# A nanobody against a Bacteroides DUF1911 domain-containing protein

The target is a DUF1911 domain-containing protein from Bacteroides: MEVRDKLNTAEKYQSLIDMKRAFISEELKDLGELEQEKILGHPVDDDIIFNISYSIFEEQKAIFIALYSKGEAIRNLIPEYRSLIDYMDKGWNKIGGYVQMIWMLSCGIMLNTPLSEFEKMTVLVKAQGLKDFLIDFLIRYKIPAWDISTNDFVDIRPYKGLQDVILLSKQDKEKAVNRLKTYLSKEWYRGHSDCGWHDNHKTASIHFGYWSFESGALVKILGLDDSSLKGLQYYPYDMVHWDENRNDINNTG

The starting nanobody, numbered sequentially along its chain: QVQLVESGGGMVQPGGSLRLSCAASGFYVKYRNMSWVRRAPGKGPEWVSTISGFPGDTSYADSVKGRFTISRDNAKNTLYLQMNSLKPEDTALYYCTAVPASSIFYSPLNPFYWGQGTQVTVSS

Modelled complex:
């Protein structure tokens, strides 16, 4: 199996996955104890429950990304993504969750997630009042009645660059693809310099992969020809092109 | 609510020692990468030290290695920084920060949670 992110080996991706699954198991045990205390009528700090749930969501998301980076078949990622939405429902909040929401919505679009599952994420956006142009744009693909509530971004870098891609696509899709190529090659990594994962590639045991899932979602939403983006660093080509057009198995009968 | 409350700062002569504490509420420190960050007068924030959520590995900036020791007490939900052989250049406002252990969006200098800081002044 060939890895998709060559900054780590398949063995190192798997070791990271196993370690995080063990960590989640410990967190689930703590949650079970806290929930049992609540059932018994004992006082429990709901912030602790939320923060354990948030940590589980972060760990499970790192596992999902590492599976993609390791080369896992996209069909096998769909159940993992569905499970990840359930963790997000319990553990996400908008404080520090902006990039998480962009990436989760983007993966939902590329994986053709049913509307009923996708809406679990949009409920969180509404409930916590997250206002952002890119998030509204992504949601509107699945929910055409969704309002674009702002032209502002929670974080301008790098995501404002995608507004340029959207605007160009209305006039010249080739120029939009070229702008997206600049976003990927020049802006994406540098625009995430404040993220905790930014230097993970320097330590193979913690690197789960660098992916611009929002770029893949835009290619699908805007109908862009991404042939020139295949193999470009950070571009999730396989997730955009997993084959929904095939019926079950082939037509050999 | 999540809170990080630093204490233990003060004035000390060069060569002296201080122990900073950071009491956390609303989350368990054992499930976070906990860091000390400092801001000296006229300078931007500088990472000092980190203890990982699991398995608890420690790391230090070169400028403090051998003099400072980060530790935590999971039962008290508290982070510590033992500072020995203090120098005038250690004068700064010291912050406790928290980042989820597997975060893909946060760093010690852009963390999920910040404290309000405790002042350390090393007078010559």
């Amino acid at each position: 199996m060939e890895v998709r992110d060559k900054l780590n080996t398949a063995e190192k991706y798997q070791s990271l996955i196993d370690m995080k699954r063990a960590f989640i198991s410990e967190e689930l045990k703590d949650l079970g104890e806290l929930e049992q205390e609540k059932i018994l009528g004992h006082p429990v700090d709901d912030d602790i429950i939320f923060n354990i749930s948030y940590s589980i969501f972060e760990e499970q998301k790192a596992i999902f990304i590492a599976l993609y980076s390791k080369g896992e078949a996209i069909r096998n990622l769909i159940p993992e993504y569905r499970s990840l939405i359930d963790y997000m429902d319990k553990g996400w909040n908008k404080i520090g969750g902006y990039v998480q929401m962009i990436w989760m919505l983007s993966c939902g679009i590329m994986l053709n997630t049913p509307l009923s599952e996708f809406e679990k994420m949009t409920v969180l956006v509404k409930a916590q009042g997250l206002k952002d142009f890119l998030i509204d744009f992504l949601i509107r693909y699945k929910i055409p009645a969704w309002d674009i509530s702002t032209n502002d971004f929670v974080d301008i870098r790098p995501y404002k660059g995608l507004q340029d891609v959207i605007l160009l696509s209305k006039q010249d899709k080739e120029k939009a693809v070229n702008r997206l190529k600049t976003y990927l090659s020049k802006e994406w990594y540098r625009g995430h310099s404040d993220c905790g994962w930014h230097d993970n590639h320097k330590t193979a045991s913690i690197h789960f992969g660098y992916w611009s899932f929002e770029s893949g979602a835009l290619v699908k939403i805007l109908g862009l020809d991404d042939s020139s983006l295949k193999g470009l660093q950070y571009y999730p080509y396989d997730m955009v092109h997993w084959d929904e057009n095939r019926n079950d198995i082939n037509n050999t009968g | 609510q999540v809170q990080l409350v630093e204490s233990g700062g003060g004035m000390v002569q060069p060569g002296g020692s201080l122990r900073l504490s950071c009491a956390a509420s609303g989350f368990y420190v054992k499930y976070r990468n906990m860091s000390w960050v400092r801001r000296a007068p006229g300078k931007g924030p500088e990472w000092v030290s980190t203890i990982s959520g699991f398995p608890g590995d420690t790391s230090y900036a070169d400028s403090v290695k051998g003099r400072f020791t980060i530790s935590r007490d999971n039962a008290k939900n508290t982070l510590y920084l033992q500072m020995n052989s203090l120098k005038p250049e250690d004068t700064a406002l010291y912050y406790c920060t928290a980042v989820p252990a597997s975060s893909i969006f946060y760093s010690p200098l852009n963390p999920f949670y910040w404290g309000q800081g405790t002042q350390v002044t090393v007078s010559s």

All structures and effects on binding described here are computed, not measured.

## CDR2 and CDR1 along the helix bearing target F23

The first variant changes the binder's F to H at position 54, in CDR2, and N to K at position 110, in CDR3. Predicted affinity rises. Binder F54 rests against target F23, and the histidine keeps that contact while also reaching target M19. Binder N110 has no steady partner, whereas the lysine just grazes target D194. Wider packing or the approach of opposite charges could account for the gain, but the pair cannot be separated. Both changes enter the baseline, the best design so far.

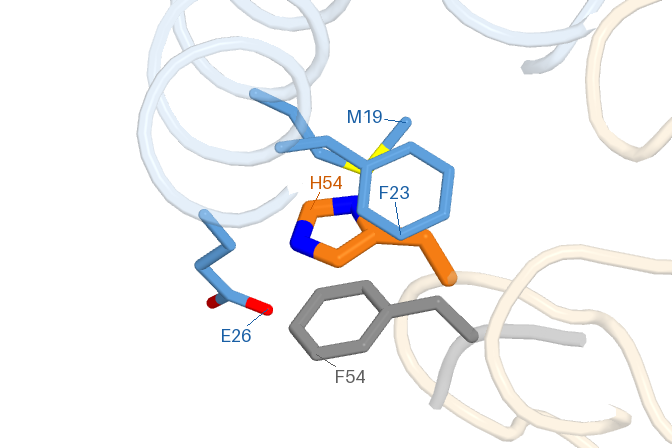
F to H at position 54, with the old side chain in gray, the new one in orange, and target M19, F23 and E26 in blue. Dashes in these pictures mark polar contacts in a single prediction; the text counts only contacts that most of the models share.

With Y to F at position 31, in CDR1, and F to S at position 112, in CDR3, the nanobody is predicted to bind far worse. Binder Y31 lies against target F23, E27, D30 and I52 and hydrogen bonds to D30 and the backbone of E26, while binder F112 has no consistent contact at this stage. The variant cannot be placed reliably on the target. Loss of the tyrosine hydroxyl is a plausible cause, though the serine may contribute, and the baseline stands.

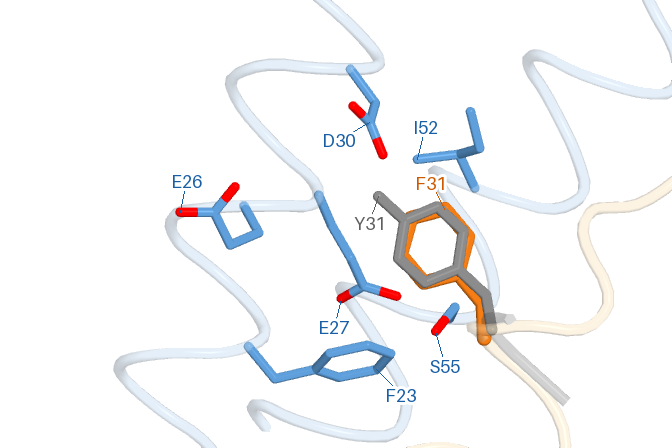
Y to F at position 31, among target F23, E26, E27, D30, I52 and S55.

Changing P to L at position 55, in CDR2, is predicted to strengthen binding. The proline touches target M19, and the longer leucine spans M19 and F23, probably covering this hydrophobic patch more fully. The binder also shifts: its H54 leaves target M19 to pack against and hydrogen bond with E27, its Y31 leaves target F23, and its I104 trades target F208 for V99. Some of the benefit may come from that rearrangement. L55 is carried forward.

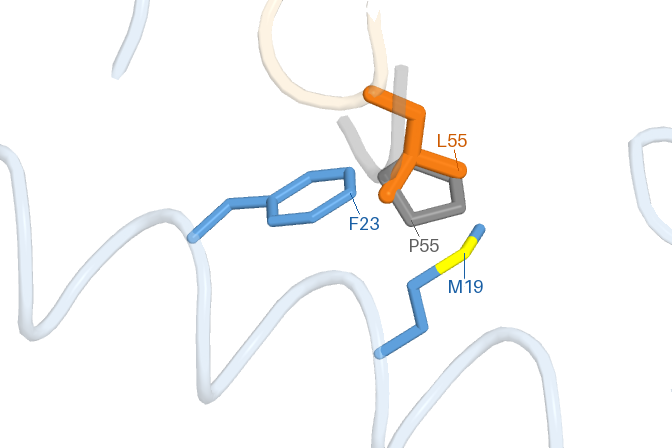
P to L at position 55, beside target M19 and F23.

## CDR1 around target D30, I48 and N51

A variant with G to A at position 26, in CDR1, and F to V at position 112 ranks about level with the baseline. The backbone of binder G26 hydrogen bonds to target N51 and to the backbone of I48. Alanine keeps the N51 bond, loses the I48 bond and touches target D47. Valine gives up the packing that binder F112 now makes with target I95 and G96. As the pose shifts, binder F105 gains target K61, I65 and Q100, and binder I104 loses V99. Gains and losses may cancel, and neither change is kept.

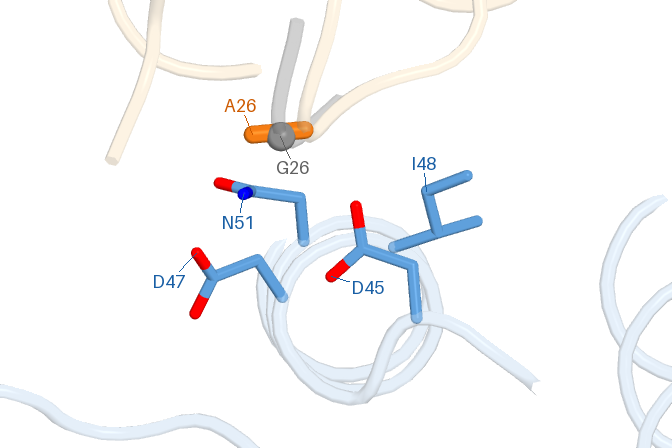
G to A at position 26, with target D45, D47, I48 and N51.

Next comes F to Y at position 27, and predicted affinity falls. Binder F27 packs against target N51, but the tyrosine only brushes I48 and N51. The pose moves, separating binder I104 from target V99 and binder F112 from target I95. The added hydroxyl finds no hydrogen bond on the target and may unsettle the seating of CDR1. F27 stays.

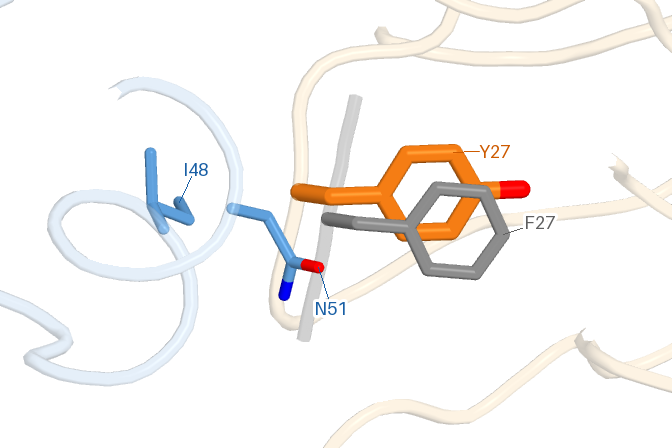
F to Y at position 27, near target I48 and N51.

Combining G to F at position 26 with H to R at position 54 is predicted to weaken binding greatly. In the baseline, G26 makes its backbone bonds to target I48 and N51, while H54 sits against target F23 and E27 and hydrogen bonds to E27 and E59. No dependable pose emerges for the variant. A ring may crowd position 26, or arginine may fit poorly despite its acidic neighbours. Both changes are dropped.

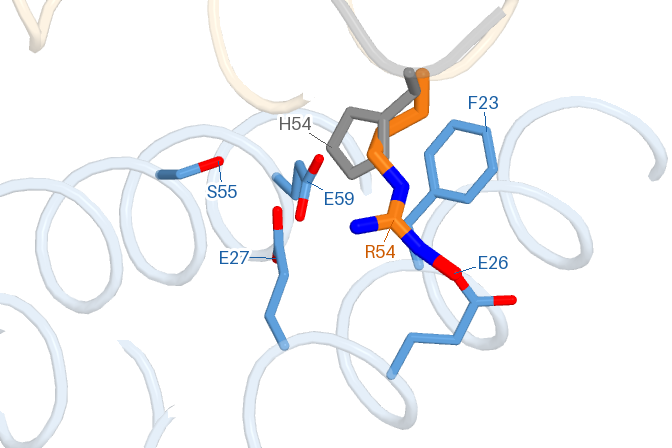
H to R at position 54, with target F23, E26, E27, S55 and E59.

On its own, Y to D at position 31 ranks far lower. The tyrosine lies against target E26, E27 and I52 and hydrogen bonds to D30, whereas the aspartate variant has no trustworthy placement. Aspartate removes the ring and would bring a negative charge to an acidic stretch of helix, so lost packing and repulsion are both likely. The baseline keeps Y31.

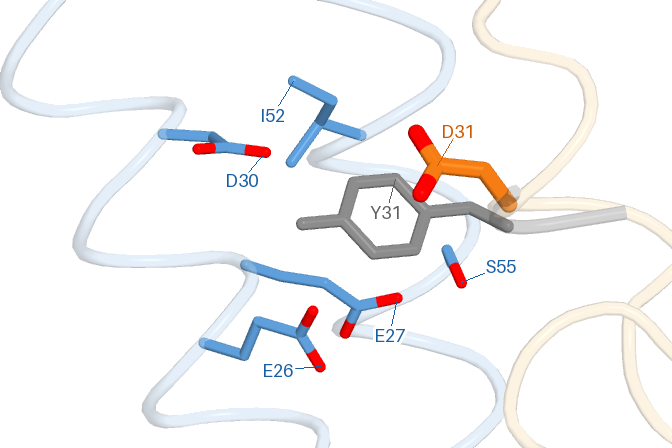
Y to D at position 31, with the variant laid onto the baseline's pose beside target E26, E27, D30, I52 and S55.

When the change is G to M at position 26, predicted affinity falls steeply. The backbone bonds to target I48 and N51 survive, and the methionine adds packing against target D45, so the contacts do not explain the result. One possibility is that this part of the loop accommodates only small residues, which would fit the alanine and phenylalanine variants too. G26 remains.

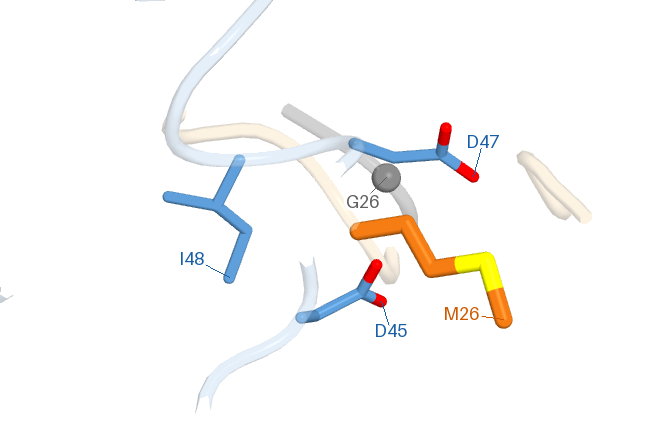
G to M at position 26, next to target D45, D47 and I48.

The variant carrying Y to K at position 31 and F to Y at position 105, in CDR3, is predicted to bind much worse. Baseline Y31 has its ring contacts and its bond to target D30, and F105 rests on target G96; the variant's pose is too uncertain to read. Lysine complements the nearby acids in charge but lacks a flat ring. Its effect is not isolated, yet the pattern with phenylalanine and aspartate suggests that position 31 needs ring and hydroxyl together. Neither change is adopted.

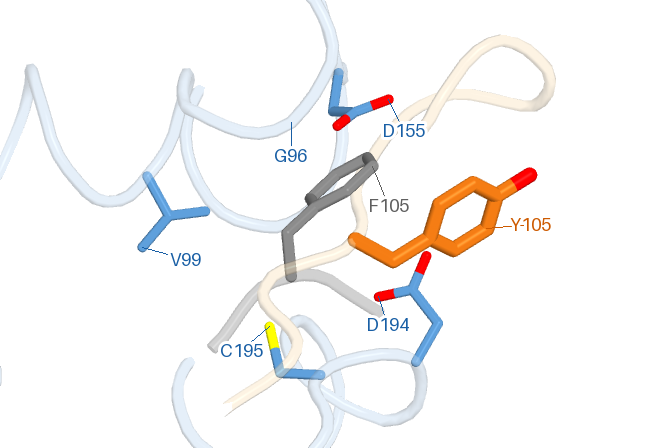
F to Y at position 105, with target G96, V99, D155, D194 and C195.

## CDR1 and CDR3 across the helix bearing target Y54

Changing R to F at position 32, in CDR1, and A to P at position 101, in CDR3, makes predicted affinity rise sharply. Binder R32 hydrogen bonds to target N51, and the phenylalanine packs against that residue instead. Binder A101 has no lasting contact in this baseline, whereas the proline meets target E59. Elsewhere, binder V2 reaches target D47, Y31 bonds to the backbone of target E26, and S102 bonds to target K20. The ring may suit this surface better than a flexible charged chain, and proline may stiffen CDR3 in a useful shape, but neither can take the credit alone. Both join the baseline.

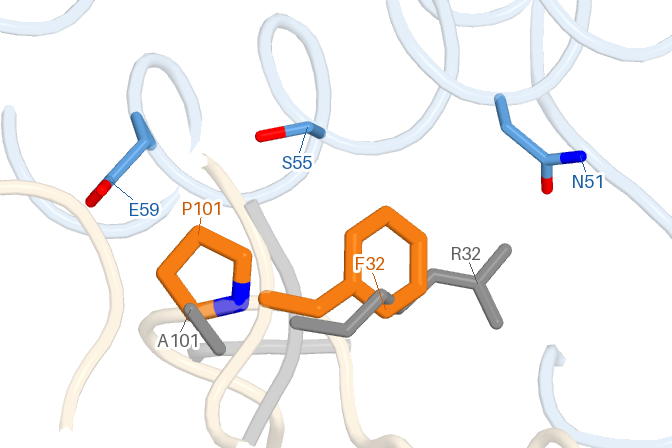
A to P at position 101 and R to F at position 32, with target N51, S55 and E59.

With P to I at position 100 and F to W at position 112, both in CDR3, the design ranks far lower. Old and new residues alike pack against target Y54, and the isoleucine also touches S55. The losses lie further along the loop: binder P101 leaves target E59, and binder S102 loses its bonds to target E59 and K61, although binder H54 picks up a bond to E59. Removing the proline or enlarging the ring may distort CDR3. The baseline is unchanged.

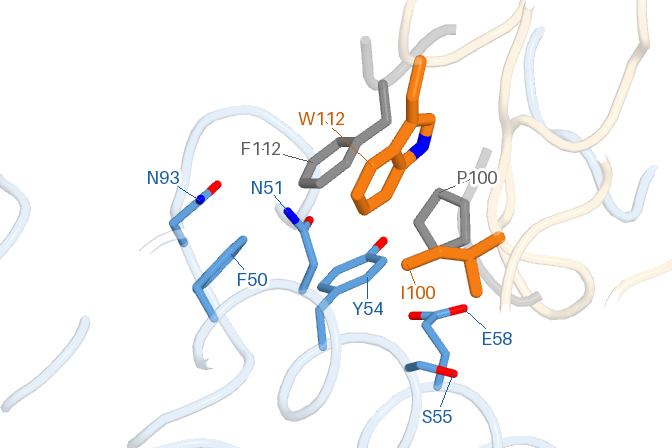
P to I at position 100 and F to W at position 112, among target F50, N51, Y54, S55, E58 and N93.

Pairing Y to F at position 28, in CDR1, with S to R at position 103, in CDR3, is predicted to weaken binding severely. Without its hydroxyl, residue 28 keeps target I48 and I52 but no longer reaches D30. Binder S103 only skims target E58 and W197, while the arginine bonds through its backbone to those of target G196 and W197. Binder V2 and H54 also gain hydrogen bonds, but S102 loses its bonds to target E59 and K61, and I104 leaves target W103. These losses may outweigh the gains, and both changes are set aside.

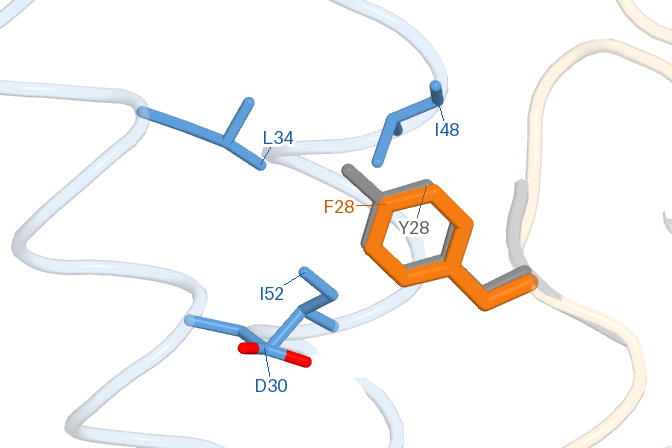
Y to F at position 28, with target D30, L34, I48 and I52.

## CDR3 against target Y54, K61 and W197

A variant with S to T at position 102 and S to T at position 107 is predicted to bind worse. Binder S102 hydrogen bonds to target K20 and E59 and, through its backbone, to K61. Threonine replaces these bonds with packing against K20 and A62, and binder I104 gains target V99 and Q100. Either residue at 107 scarcely meets target G196. The lost polar contacts at 102 are therefore the likelier cause, though this is not isolated. Both serines stay.

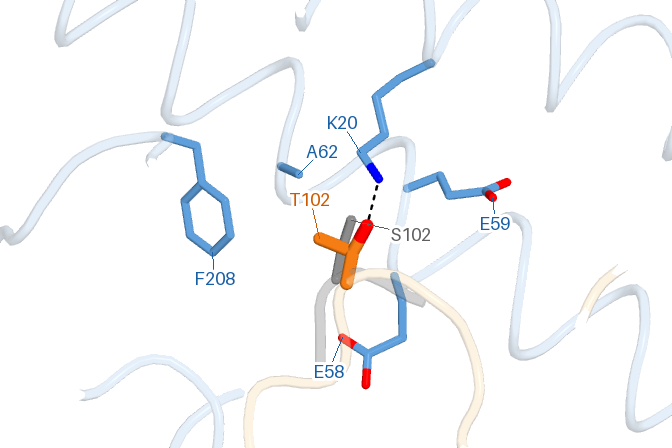
S to T at position 102, with target K20, E58, E59, A62 and F208.

When S to T at position 102 comes with I to L at position 104, predicted affinity falls a long way. Here the threonine keeps the bond to target K20 and touches A62 and F208, but again lacks the bonds to E59 and K61. Binder I104 packs against target K61, W103 and W197 and pairs its backbone with G196 and W197. Leucine exchanges W103 for Q100 and loses the W197 backbone bond. Binder F105 and K110 also lose their bonds to the target backbone at G196 and D194, respectively. CDR3 appears to loosen from this target loop, and the variant is discarded.

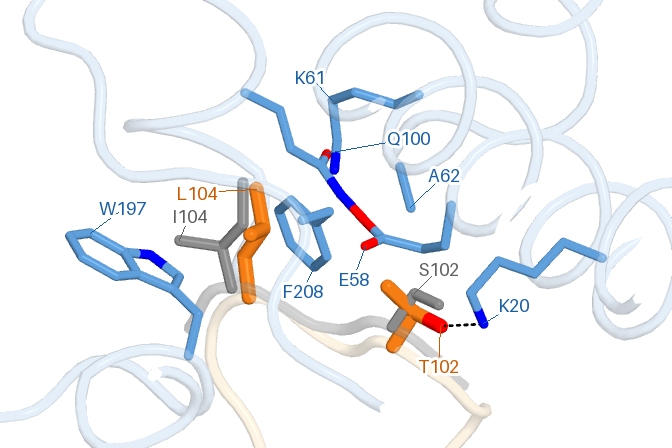
I to L at position 104 and S to T at position 102, among target K20, E58, K61, A62, Q100, W197 and F208.

The single change of F to D at position 112 ranks far lower. Binder F112 now lies against target Y54, while aspartate finds no stable partner. Binder V2 also leaves target D47, and S102 loses its bonds to target K20 and E59, with binder H54 bonding to E59 instead. A hydrophobic side chain here probably helps seat CDR3, which would fit the earlier tolerance of valine in a paired change. F112 is retained.

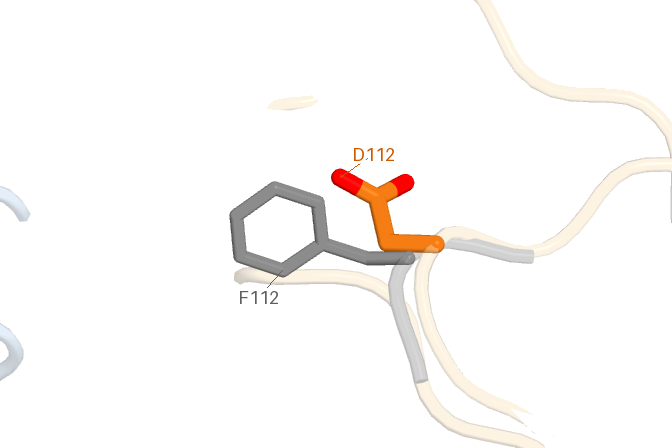
F to D at position 112, with the old binder laid onto the new pose and no target residue near enough to be drawn.

Changing I to V at position 104 is predicted to weaken binding. Valine keeps the packing against target K61, W103 and W197 and adds V99 and Q100, and binder S103 gains a bond to target E58. However, although a bond to W197 persists, neither residue 104 nor binder F105 still pairs with the backbone of target G196. The shorter side chain may settle in at the expense of that pairing. The baseline holds.

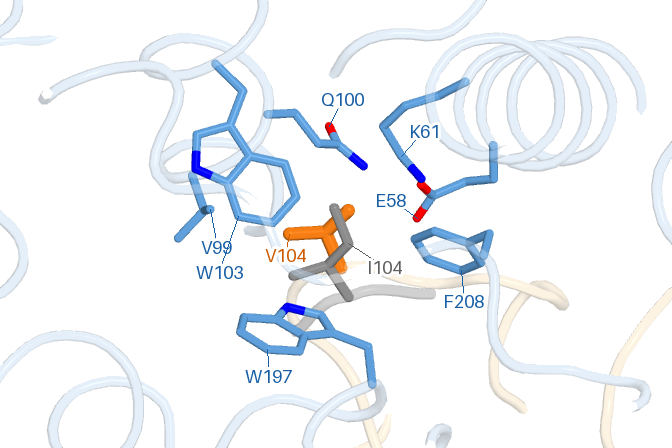
I to V at position 104, with target E58, K61, V99, Q100, W103, W197 and F208.

With I to F at position 104, the nanobody is predicted to bind worse. The ring keeps isoleucine's packing partners and adds target I65, V99, Q100 and F208. Its backbone bonds to target E58, G196 and W197, though the W197 bond is no longer backbone to backbone. Leucine and valine also disturb that pairing, suggesting that isoleucine's shape best aligns the two chains. I104 stays.

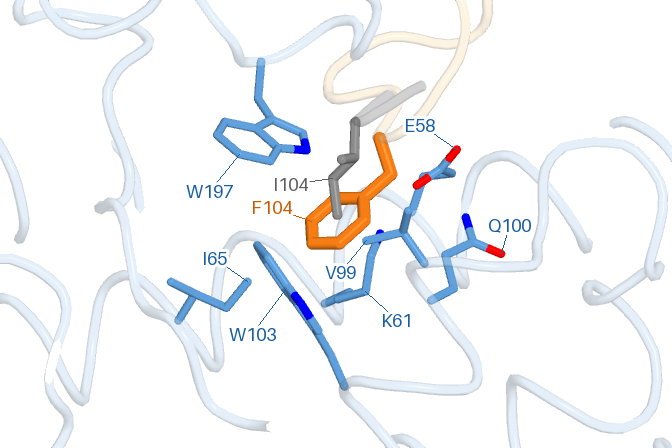
I to F at position 104, with target E58, K61, I65, V99, Q100, W103 and W197.

## The interface as a whole

The best design carries F32, H54, L55, P101 and K110. It is predicted to bind far better than the starting nanobody, and its interface is modelled with confidence.

Its sequence: QVQLVESGGGMVQPGGSLRLSCAASGFYVKYFNMSWVRRAPGKGPEWVSTISGHLGDTSYADSVKGRFTISRDNAKNTLYLQMNSLKPEDTALYYCTAVPPSSIFYSPLKPFYWGQGTQVTVSS

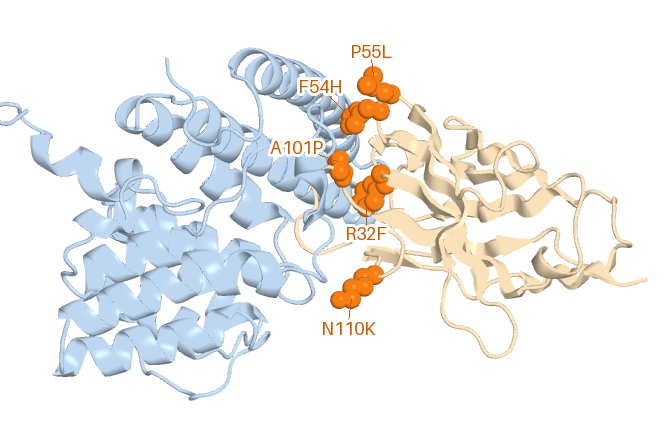
The whole final complex, with the target in pale blue, the binder in pale orange and the side chains that differ from the start as orange spheres.

Along the target helix from F23 to D30, the predictions favor hydrophobic cover beside hydrogen bond donors. Binder L55 and H54 cover F23, H54 and Y31 bond to the acidic stretch, and K30 forms a salt bridge with D30. Around target I48 and N51, they favor a small residue at binder position 26 whose backbone can bond, surrounded by aromatic F27, Y28, F32 and Y113.

In CDR3, they favor P100 and hydrophobic F112 against target Y54, P101 against target E59, and a small polar S102 bonding to target K20, E59 and K61. Isoleucine at 104 fits against target K61, W103 and W197 while the loop pairs with the target backbone, and K110 offers a positive charge to target D194. Support for F32, H54, P101 and K110 comes only from paired changes.

The predictions argue against bulk at binder position 26, a hydroxyl on F27, replacing Y31, an acid at 112, and reshaping the side chain at 104 or, probably, 102. Extra packing generally goes unrewarded when it costs the hydrogen bonds that hold CDR3 against the target.